A helical minibinder against the globin-like protein aq_211

A tyrosine was the only aromatic residue at the site studied on aq_211, an uncharacterized globin-like protein from Aquifex aeolicus. It lay on a largely helical surface where alanines and branched hydrocarbon side chains mixed with polar and charged ones. The binding effects reported here came from computation rather than experiment, as did the structures.

The target sequence was: MLSEETIRVIKSTVPLLKEHGTEITARMYELLFSKYPKTKELFAGASEEQPKKLANAIIAYATYIDRLEELDNAISTIARSHVRRNVKPEHYPLVKECLLQAIEEVLNPGEEVLKAWEEAYDFLAKTLITLEKKLYSQP

The 90-residue minibinder began as: MDIKEDYYNNLVKFTDDEEIKEKIAYIIKNEDIDTPEGIEALLDYAYNNLDLSDEQVEFIYLFFYMVSEDPEVNKAIERVFKEYKKKRKQ

In silico complex, binder last:
């Protein structure tokens, strides 16, 4: 479970995410595809709206970080989408690196905020990896 | 799991009214919600008939935009949300 301190810090970033979220995710994808070109395969057919889609997901996660049960259906839907796109556990650290770098570059928010987002990302990634392993094991 | 089932579940959790739930199910079954027109019909009904807080209105937008894979449907989702938010502030 995420600590109360991490939850408070994540929620405090919501206004900045609403203002700069697409800029952060566009930069994240730029970093991801430059550093890890094979990850482009995961987004075959994705539209130019992909950065905005991810920004909206990040905003939702940050907004509901203290009541994550409200997102259960959305998280399940995301996990099913990831399985359809062949997302694997090894992709999560790559996205983590690029997302945290994009947050740092765009917001320059300081180490407390970056650490909180690292913890929040790790928590969500563990949840998604668990769900996706179950889905991959189903006929 | 069928995406239509996900749409249903993410709307009906905001109401206990069985008549509203039945109408949501009817729209999902009878409209082509993979089109801009169909998704607009669904969301217009939901926004106008579910008793939603401002936060819940935003949740519905974020969820539907996040799970839709069609750019034209996404534009419709955003359009209906923005129109409803504007009306709601007035």
């Amino acid at each position: 479970m995420l600590s109360e301190e991490t939850i408070r810090v994540i929620k405090s970033t919501v206004p900045l995410l609403k203002e700069h979220g697409t800029e952060i995710t566009a930069r994240m994808y730029e970093l991801l595809f430059s550093k890890y070109p094979k990850t482009k395969e995961l987004f075959a057919g994705a539209s130019e709206e992909q950065p905005k889609k991810l920004a909206n997901a990040i905003i939702a996660y940050a907004t509901y970080i203290d009541r994550l049960e409200e997102l259960d259906n959305a998280i399940s839907t995301i996990a099913r989408s990831h399985v359809r796109r062949n997302v694997k556990p090894e992709h999560y650290p790559l996205v983590k690196e690029c997302l945290l770098q994009a947050i740092e570059e765009v917001l320059n928010p300081g180490e407390e905020v970056l650490k909180a987002w690292e913890e929040a990302y790790d928590f969500l990634a563990k949840t998604l990896i668990t769900l996706e392993k179950k889905l991959y094991s189903q006929p | 799991m069928d995406i239509k089932e996900d749409y249903y579940n993410n709307l009906v959790k905001f109401t206990d009214d069985e008549e509203i739930k039945e109408k949501i199910a009817y729209i999902i079954k009878n409209e082509d919600i993979d089109t801009p027109e169909g998704i607009e019909a669904l969301l217009d009904y939901a926004y106008n008939n579910l008793d939603l807080s401002d936060e819940q209105v935003e949740f519905i937008y974020l969820f539907f935009y996040m799970v839709s894979e069609d750019p034209e449907v996404n534009k419709a989702i955003e359009r209906v949300f923005k129109e409803y938010k504007k009306k709601r502030k007035q």

In the starting model, the binder's fourth helix supplied most of the packing, with Phe59 against the target's Tyr64 and Leu62, Phe63, Tyr65, Met66 and Val67 following along the interface. The first and fifth helices added polar contacts. Each mutant was compared with the parent sequence, meaning the best design up to that point.

The first substitution was N10I, in the binder's first helix, where Asn10 only grazed the target's Asn73 and Ala74. Carrying N10I, the binder was essentially unchanged in predicted binding, and the parent was kept. Ile10 did pack against Asn73, but a hydrocarbon resting on a polar amide probably gained little.

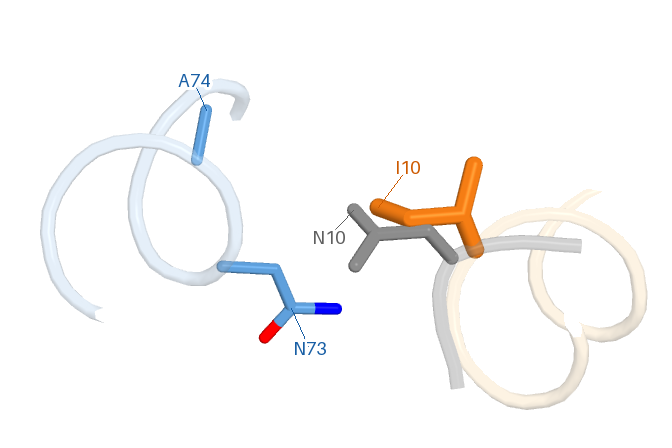
N10I beside the target's Asn73 and Ala74, with the old side chain gray, the new one orange and target residues blue, as in all the close-ups. Only one of the repeated predictions is pictured each time, with dashes for its possible hydrogen bonds; the text counts only contacts that most of the models share.

M66I altered the fourth helix. Met66 packed against the target's Ala57 and Ile78, and its backbone formed a hydrogen bond with Lys53. The M66I mutant was predicted to be a stronger binder than the parent sequence, which it replaced. Ile66 kept those contacts and also packed against the target's Asn56. Isoleucine is as nonpolar as methionine but shorter and less flexible, so it may have filled the space with less loss of freedom.

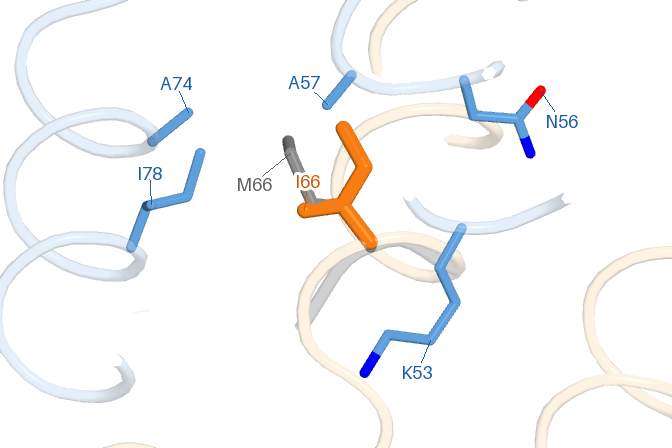
M66I among the target's Lys53, Asn56, Ala57, Ala74 and Ile78.

I66Q replaced that isoleucine, with its backbone bond to Lys53 and its packing on Asn56, Ala57 and Ile78. With I66Q installed, the binder was computed to be far inferior, and Ile66 stayed. The mutant could not be placed on the target with confidence, so no new contacts could be assigned. Glutamine resembles methionine in length, which suggested that polarity was the problem: an amide against Ala57 and Ile78 would give up water without finding good partners.

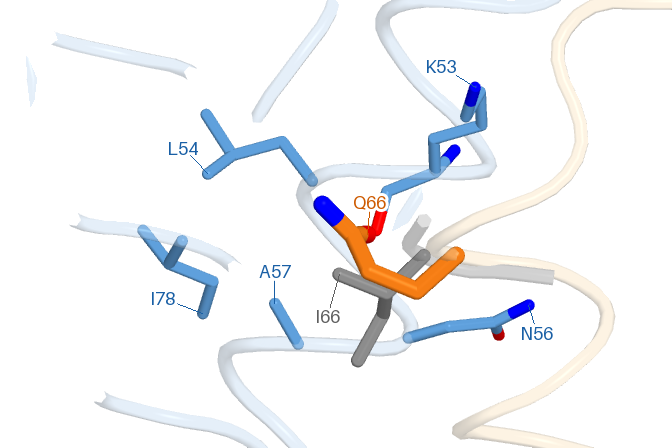
I66Q with the target's Lys53, Leu54, Asn56, Ala57 and Ile78.

N10I was then made in the Ile66 background, where Asn10 still brushed the target's Asn73 and Ala74. The substitution left predicted binding about as it was and was not adopted. Once more the isoleucine packed on Asn73, apparently too marginal a contact to matter.

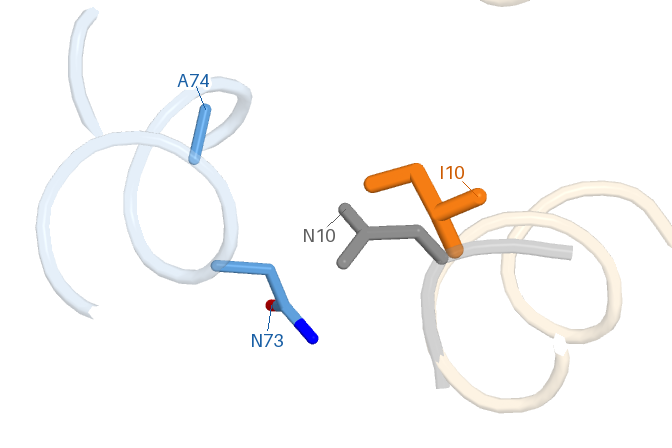
N10I in the Ile66 background, near the target's Asn73 and Ala74.

The next mutant combined N10Q with Y61D. Asn10 lay at the fringe of Asn73 and Ala74, while Tyr61, in the fourth helix, formed a hydrogen bond with the target's Asn56. Set against the parent sequence, the mutant was modelled as a roughly equivalent binder, and neither substitution was kept. Gln10 formed a hydrogen bond with Asn73, whereas Asp61 had no lasting contact with the target. The gain may have offset the loss, or both bonds may have been worth little, as is common where water competes.

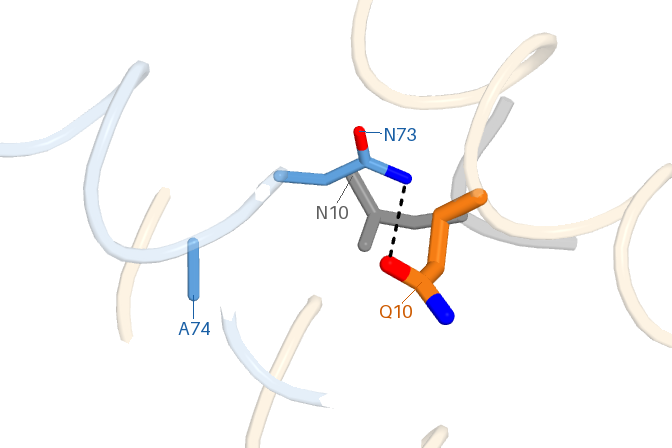
N10Q near the target's Asn73 and Ala74.

M1Q changed the binder's N-terminal loop. Met1 had packed on the target's Arg80 in the starting model, but by now only skimmed Arg84. Carrying M1Q, the binder showed improved predicted binding and became the parent sequence. Gln1 made only glancing contact with Arg80. A polar side chain might suit an exposed terminus near arginines, but the contacts did not explain the gain.

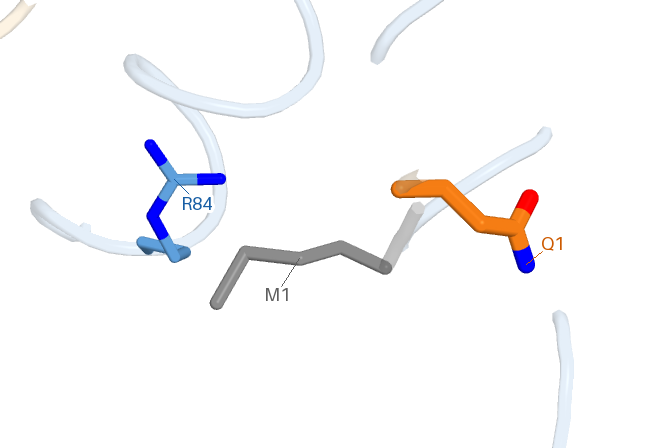
M1Q near the target's Arg84.

N74Q and K75R were introduced together in the fifth helix. Asn74 no longer held its initial hydrogen bond to the target's Glu49 or any other steady contact, and Lys75 hardly reached that glutamate. This mutant was expected to bind more strongly than the parent sequence, and both substitutions were carried forward. Gln74 lightly touched the target's Ser47, Glu49 and Lys53, and Arg75 formed a salt bridge with Glu49. Elsewhere, the binder's Glu69 gained a salt bridge to Lys53, while the backbone of Ile66 lost its bond to that lysine. Longer reach toward the target's acidic loop plausibly helped, though this comparison could not divide the credit.

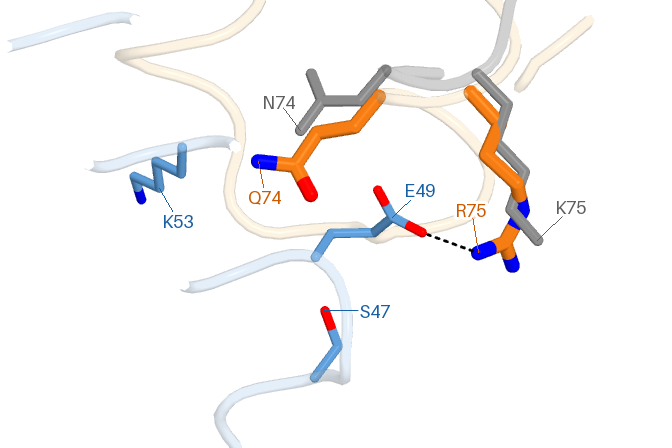
N74Q and K75R facing the target's Ser47, Glu49 and Lys53.

L62R and F63Q changed neighbours in the fourth helix. Leu62 packed on the target's Asn56, Ile59 and Ala60, and Phe63 on Asn73 and Ala74. With both installed, the binder was predicted to be about equivalent, and the parent stood. Arg62 still packed on Asn56 and Ile59 and added a hydrogen bond to Asn56, although its charge came close to the like charge of the target's Lys18. Gln63 made only faint contact with Ala60, Leu71 and Ala74. Arginine's flexible hydrocarbon stem probably stood in for leucine, and the new bond may have compensated for lost packing.

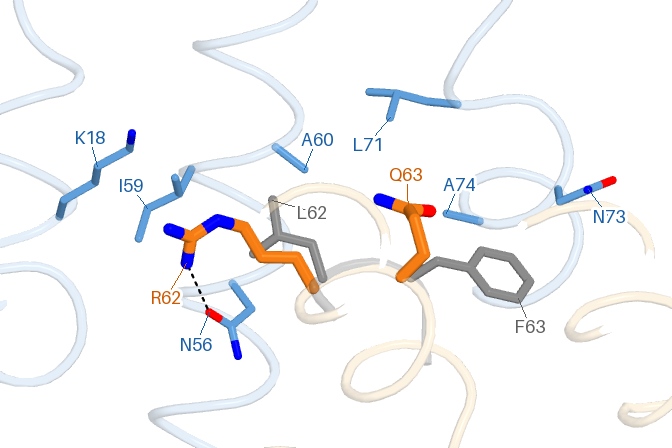
L62R and F63Q with the target's Lys18, Asn56, Ile59, Ala60, Leu71, Asn73 and Ala74.

F63L was made alone, removing the ring that rested on the target's Asn73 and Ala74. Its computed effect on binding was negligible, and Phe63 was retained. Leu63 packed on Ala74 only. A smaller nonpolar side chain seemed sufficient, implying that the aromatic ring was not essential.

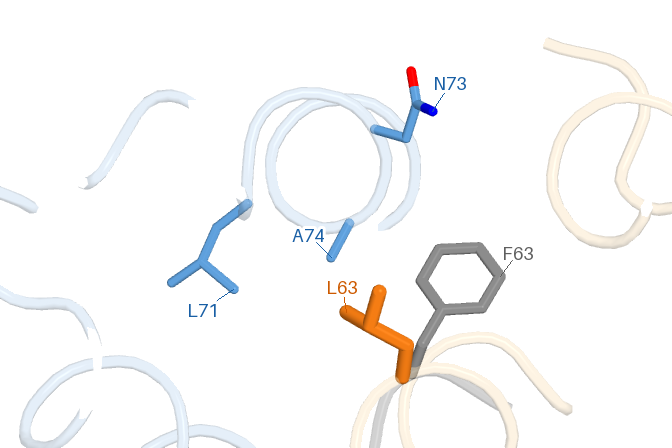
F63L beside the target's Leu71, Asn73 and Ala74.

N10A shortened the first-helix asparagine, which now had only a slight contact with the target's Asn73. Set against the parent sequence, the mutant was an equivalent binder in the prediction and was not taken further. Ala10 likewise just grazed Asn73. With isoleucine and alanine both tolerated, and glutamine tolerated in a pair, the position appeared to contribute little.

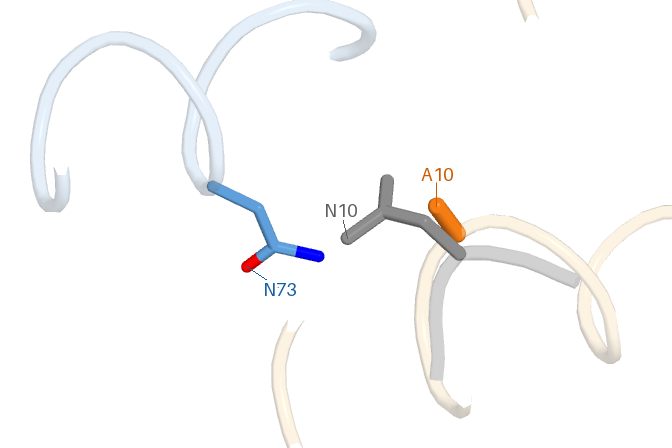
N10A near the target's Asn73.

L62F was next paired with F63Q, replacing the leucine that lay on the target's Asn56, Ile59 and Ala60 and the phenylalanine that lay on Asn73 and Ala74. Carrying these, the binder was severely impaired in predicted binding, and both were discarded. Phe62 packed on Ile59 and Ala60 but not Asn56, while Gln63 only skirted Glu70, Leu71, Asn73 and Ala74. Other binder residues shifted as well. Tyr65 lost its hydrogen bond to Glu49 and its packing on Lys52 and settled on Asn56, Ile66 traded Asn56 for Ala74, and Phe59 picked up Glu70. Because F63Q had been tolerated beside Arg62, the difference pointed to Phe62, at least in combination with Gln63. A broad, rigid ring probably displaced the helix where leucine or a pliable arginine could fit.

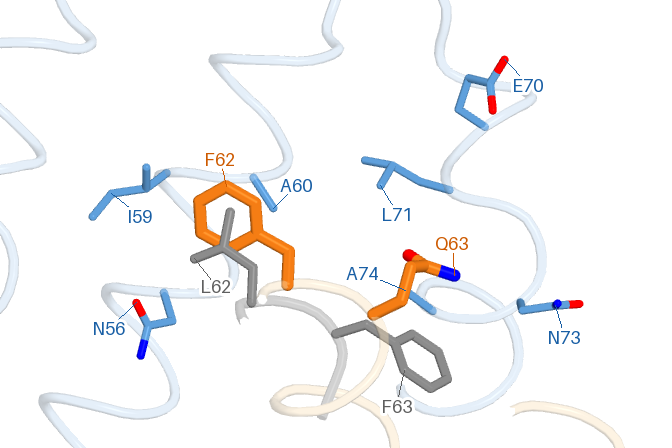
L62F and F63Q with the target's Asn56, Ile59, Ala60, Glu70, Leu71, Asn73 and Ala74.

D17S removed a charge from a binder loop, where Asp17 made no consistent contact with the target. The D17S mutant was no different from the parent sequence in modelled binding, so the aspartate stayed. Ser17 also lay clear of the target, which probably accounted for the result.

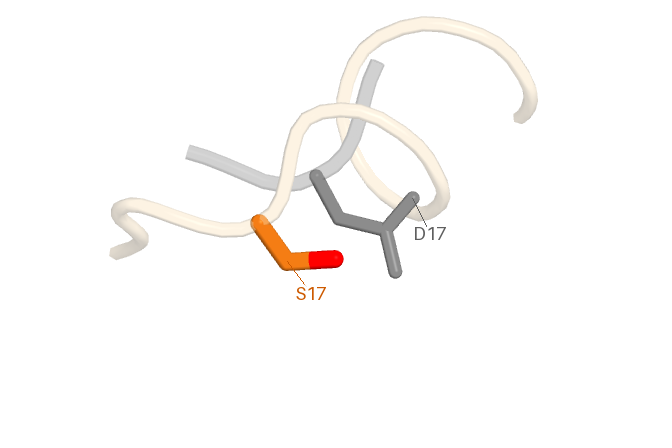
D17S, with no target residue near enough to be drawn.

R75K restored lysine in the fifth helix, where Arg75 formed a salt bridge with the target's Glu49. With R75K installed, the binder was computed to be about as good, and Arg75 remained. Lys75 paired with the neighbouring Glu48 instead. The acidic loop seemed to accept either positive side chain, which suggested that the earlier paired gain owed more to Gln74 than to arginine itself.

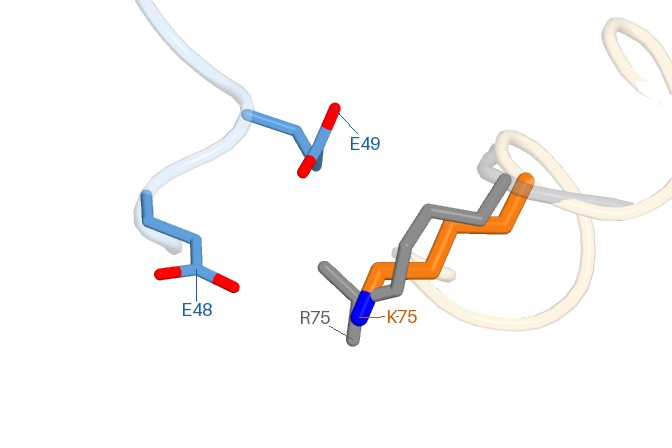
R75K facing the target's Glu48 and Glu49.

Y65F and P71G were made together. Tyr65, in the fourth helix, formed a hydrogen bond with the target's Glu49 and packed on Lys52 and Lys53, while Pro71, in the fifth, packed on Ser47. The pair was predicted to strengthen binding, and this mutant became the parent sequence. Phe65 packed on Glu49, Lys52 and Lys53, and Gly71 only brushed Ser47 and Glu49. The binder's Gln74 gained a hydrogen bond to Ser47 and packing against Glu49. The ring apparently sat well on the hydrocarbon stems of the charged residues without its hydroxyl, and removing proline may have let Gln74 approach the loop. Neither substitution was tested alone, so the gain belonged to the pair.

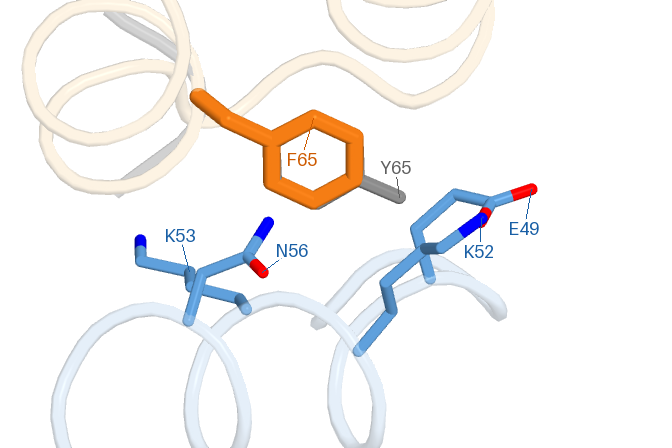
Y65F among the target's Glu49, Lys52, Lys53 and Asn56.

Q56K placed a positive charge in the fourth helix, where the binder's Gln56 had no stable contact with the target. Set against the parent sequence, the mutant was expected to bind about equally and was not kept. Lys56 found no partner either, so its charge probably went largely unfelt.

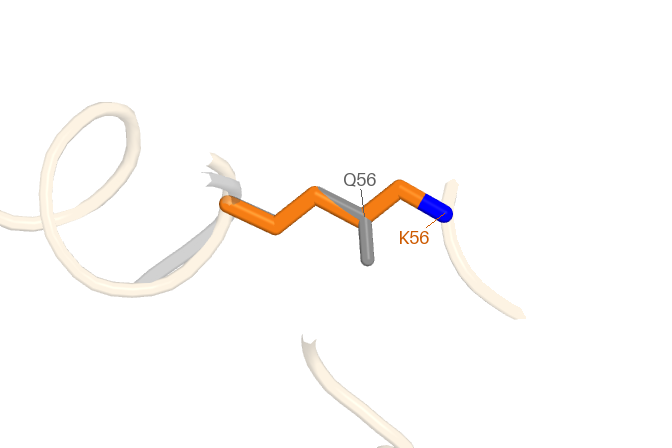
Q56K, with no target residue close enough to appear.

D44N neutralized an aspartate in the third helix that did not engage the target. Carrying D44N, the binder was effectively unchanged in predicted binding, and the parent was retained. Asn44 also made no steady contact, presumably because the position lay outside the interface.

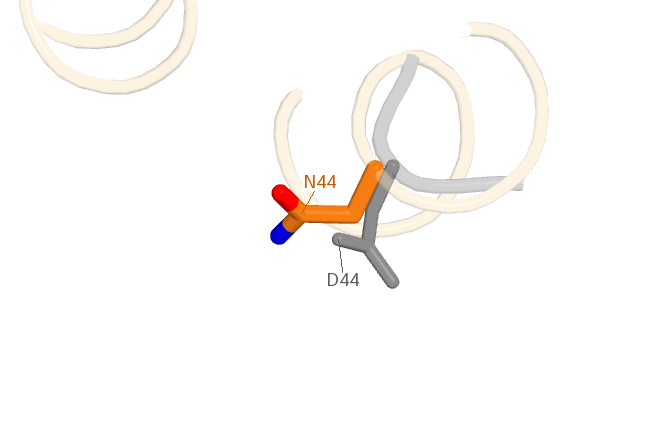
D44N, with no target residue within drawing distance.

The best design overall carried M1Q, Y65F, M66I, P71G, N74Q and K75R. It was predicted to bind far better than the starting design, and its interface was modelled with confidence.

Its sequence was: QDIKEDYYNNLVKFTDDEEIKEKIAYIIKNEDIDTPEGIEALLDYAYNNLDLSDEQVEFIYLFFFIVSEDGEVQRAIERVFKEYKKKRKQ

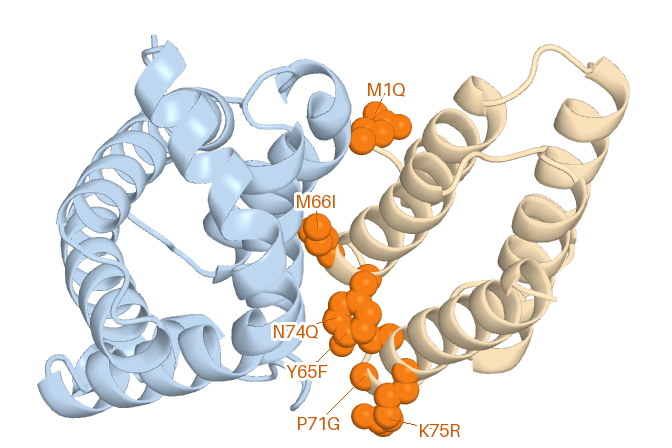
The whole final complex, with the target pale blue, the binder pale orange and the side chains that differ from the start as orange spheres.

The predictions favored a nonpolar helical face bordered by complementary charges. Position 66 was best served by isoleucine against the target's Asn56, Ala57 and Ile78. Position 62 suited leucine over Ile59 and Ala60, with arginine tolerated in a paired substitution, and position 63 accepted phenylalanine or leucine on Ala74. Phenylalanine at 65, introduced with Gly71, lay along Glu49, Lys52 and Lys53. The binder's Phe59 on Tyr64 and Val67 on Thr77 completed the face, although neither was varied.

Around that face, the favored design offered Gln74 and a positive residue at 75 to the target's loop from Ser47 to Glu49. Its untested charge pairs joined the binder's Asp6 to Arg80, Lys13 to Glu70, Glu58 to Lys18, Glu78 to Lys52, and Glu69 to Lys53, Arg84 and Arg85. Glutamine was preferred to methionine at position 1 for no clear reason, while the substitutions at 10, 17, 44 and 56 made little difference. The predictions argued most strongly against a polar amide at 66 and against a bulky ring at 62 alongside glutamine at 63.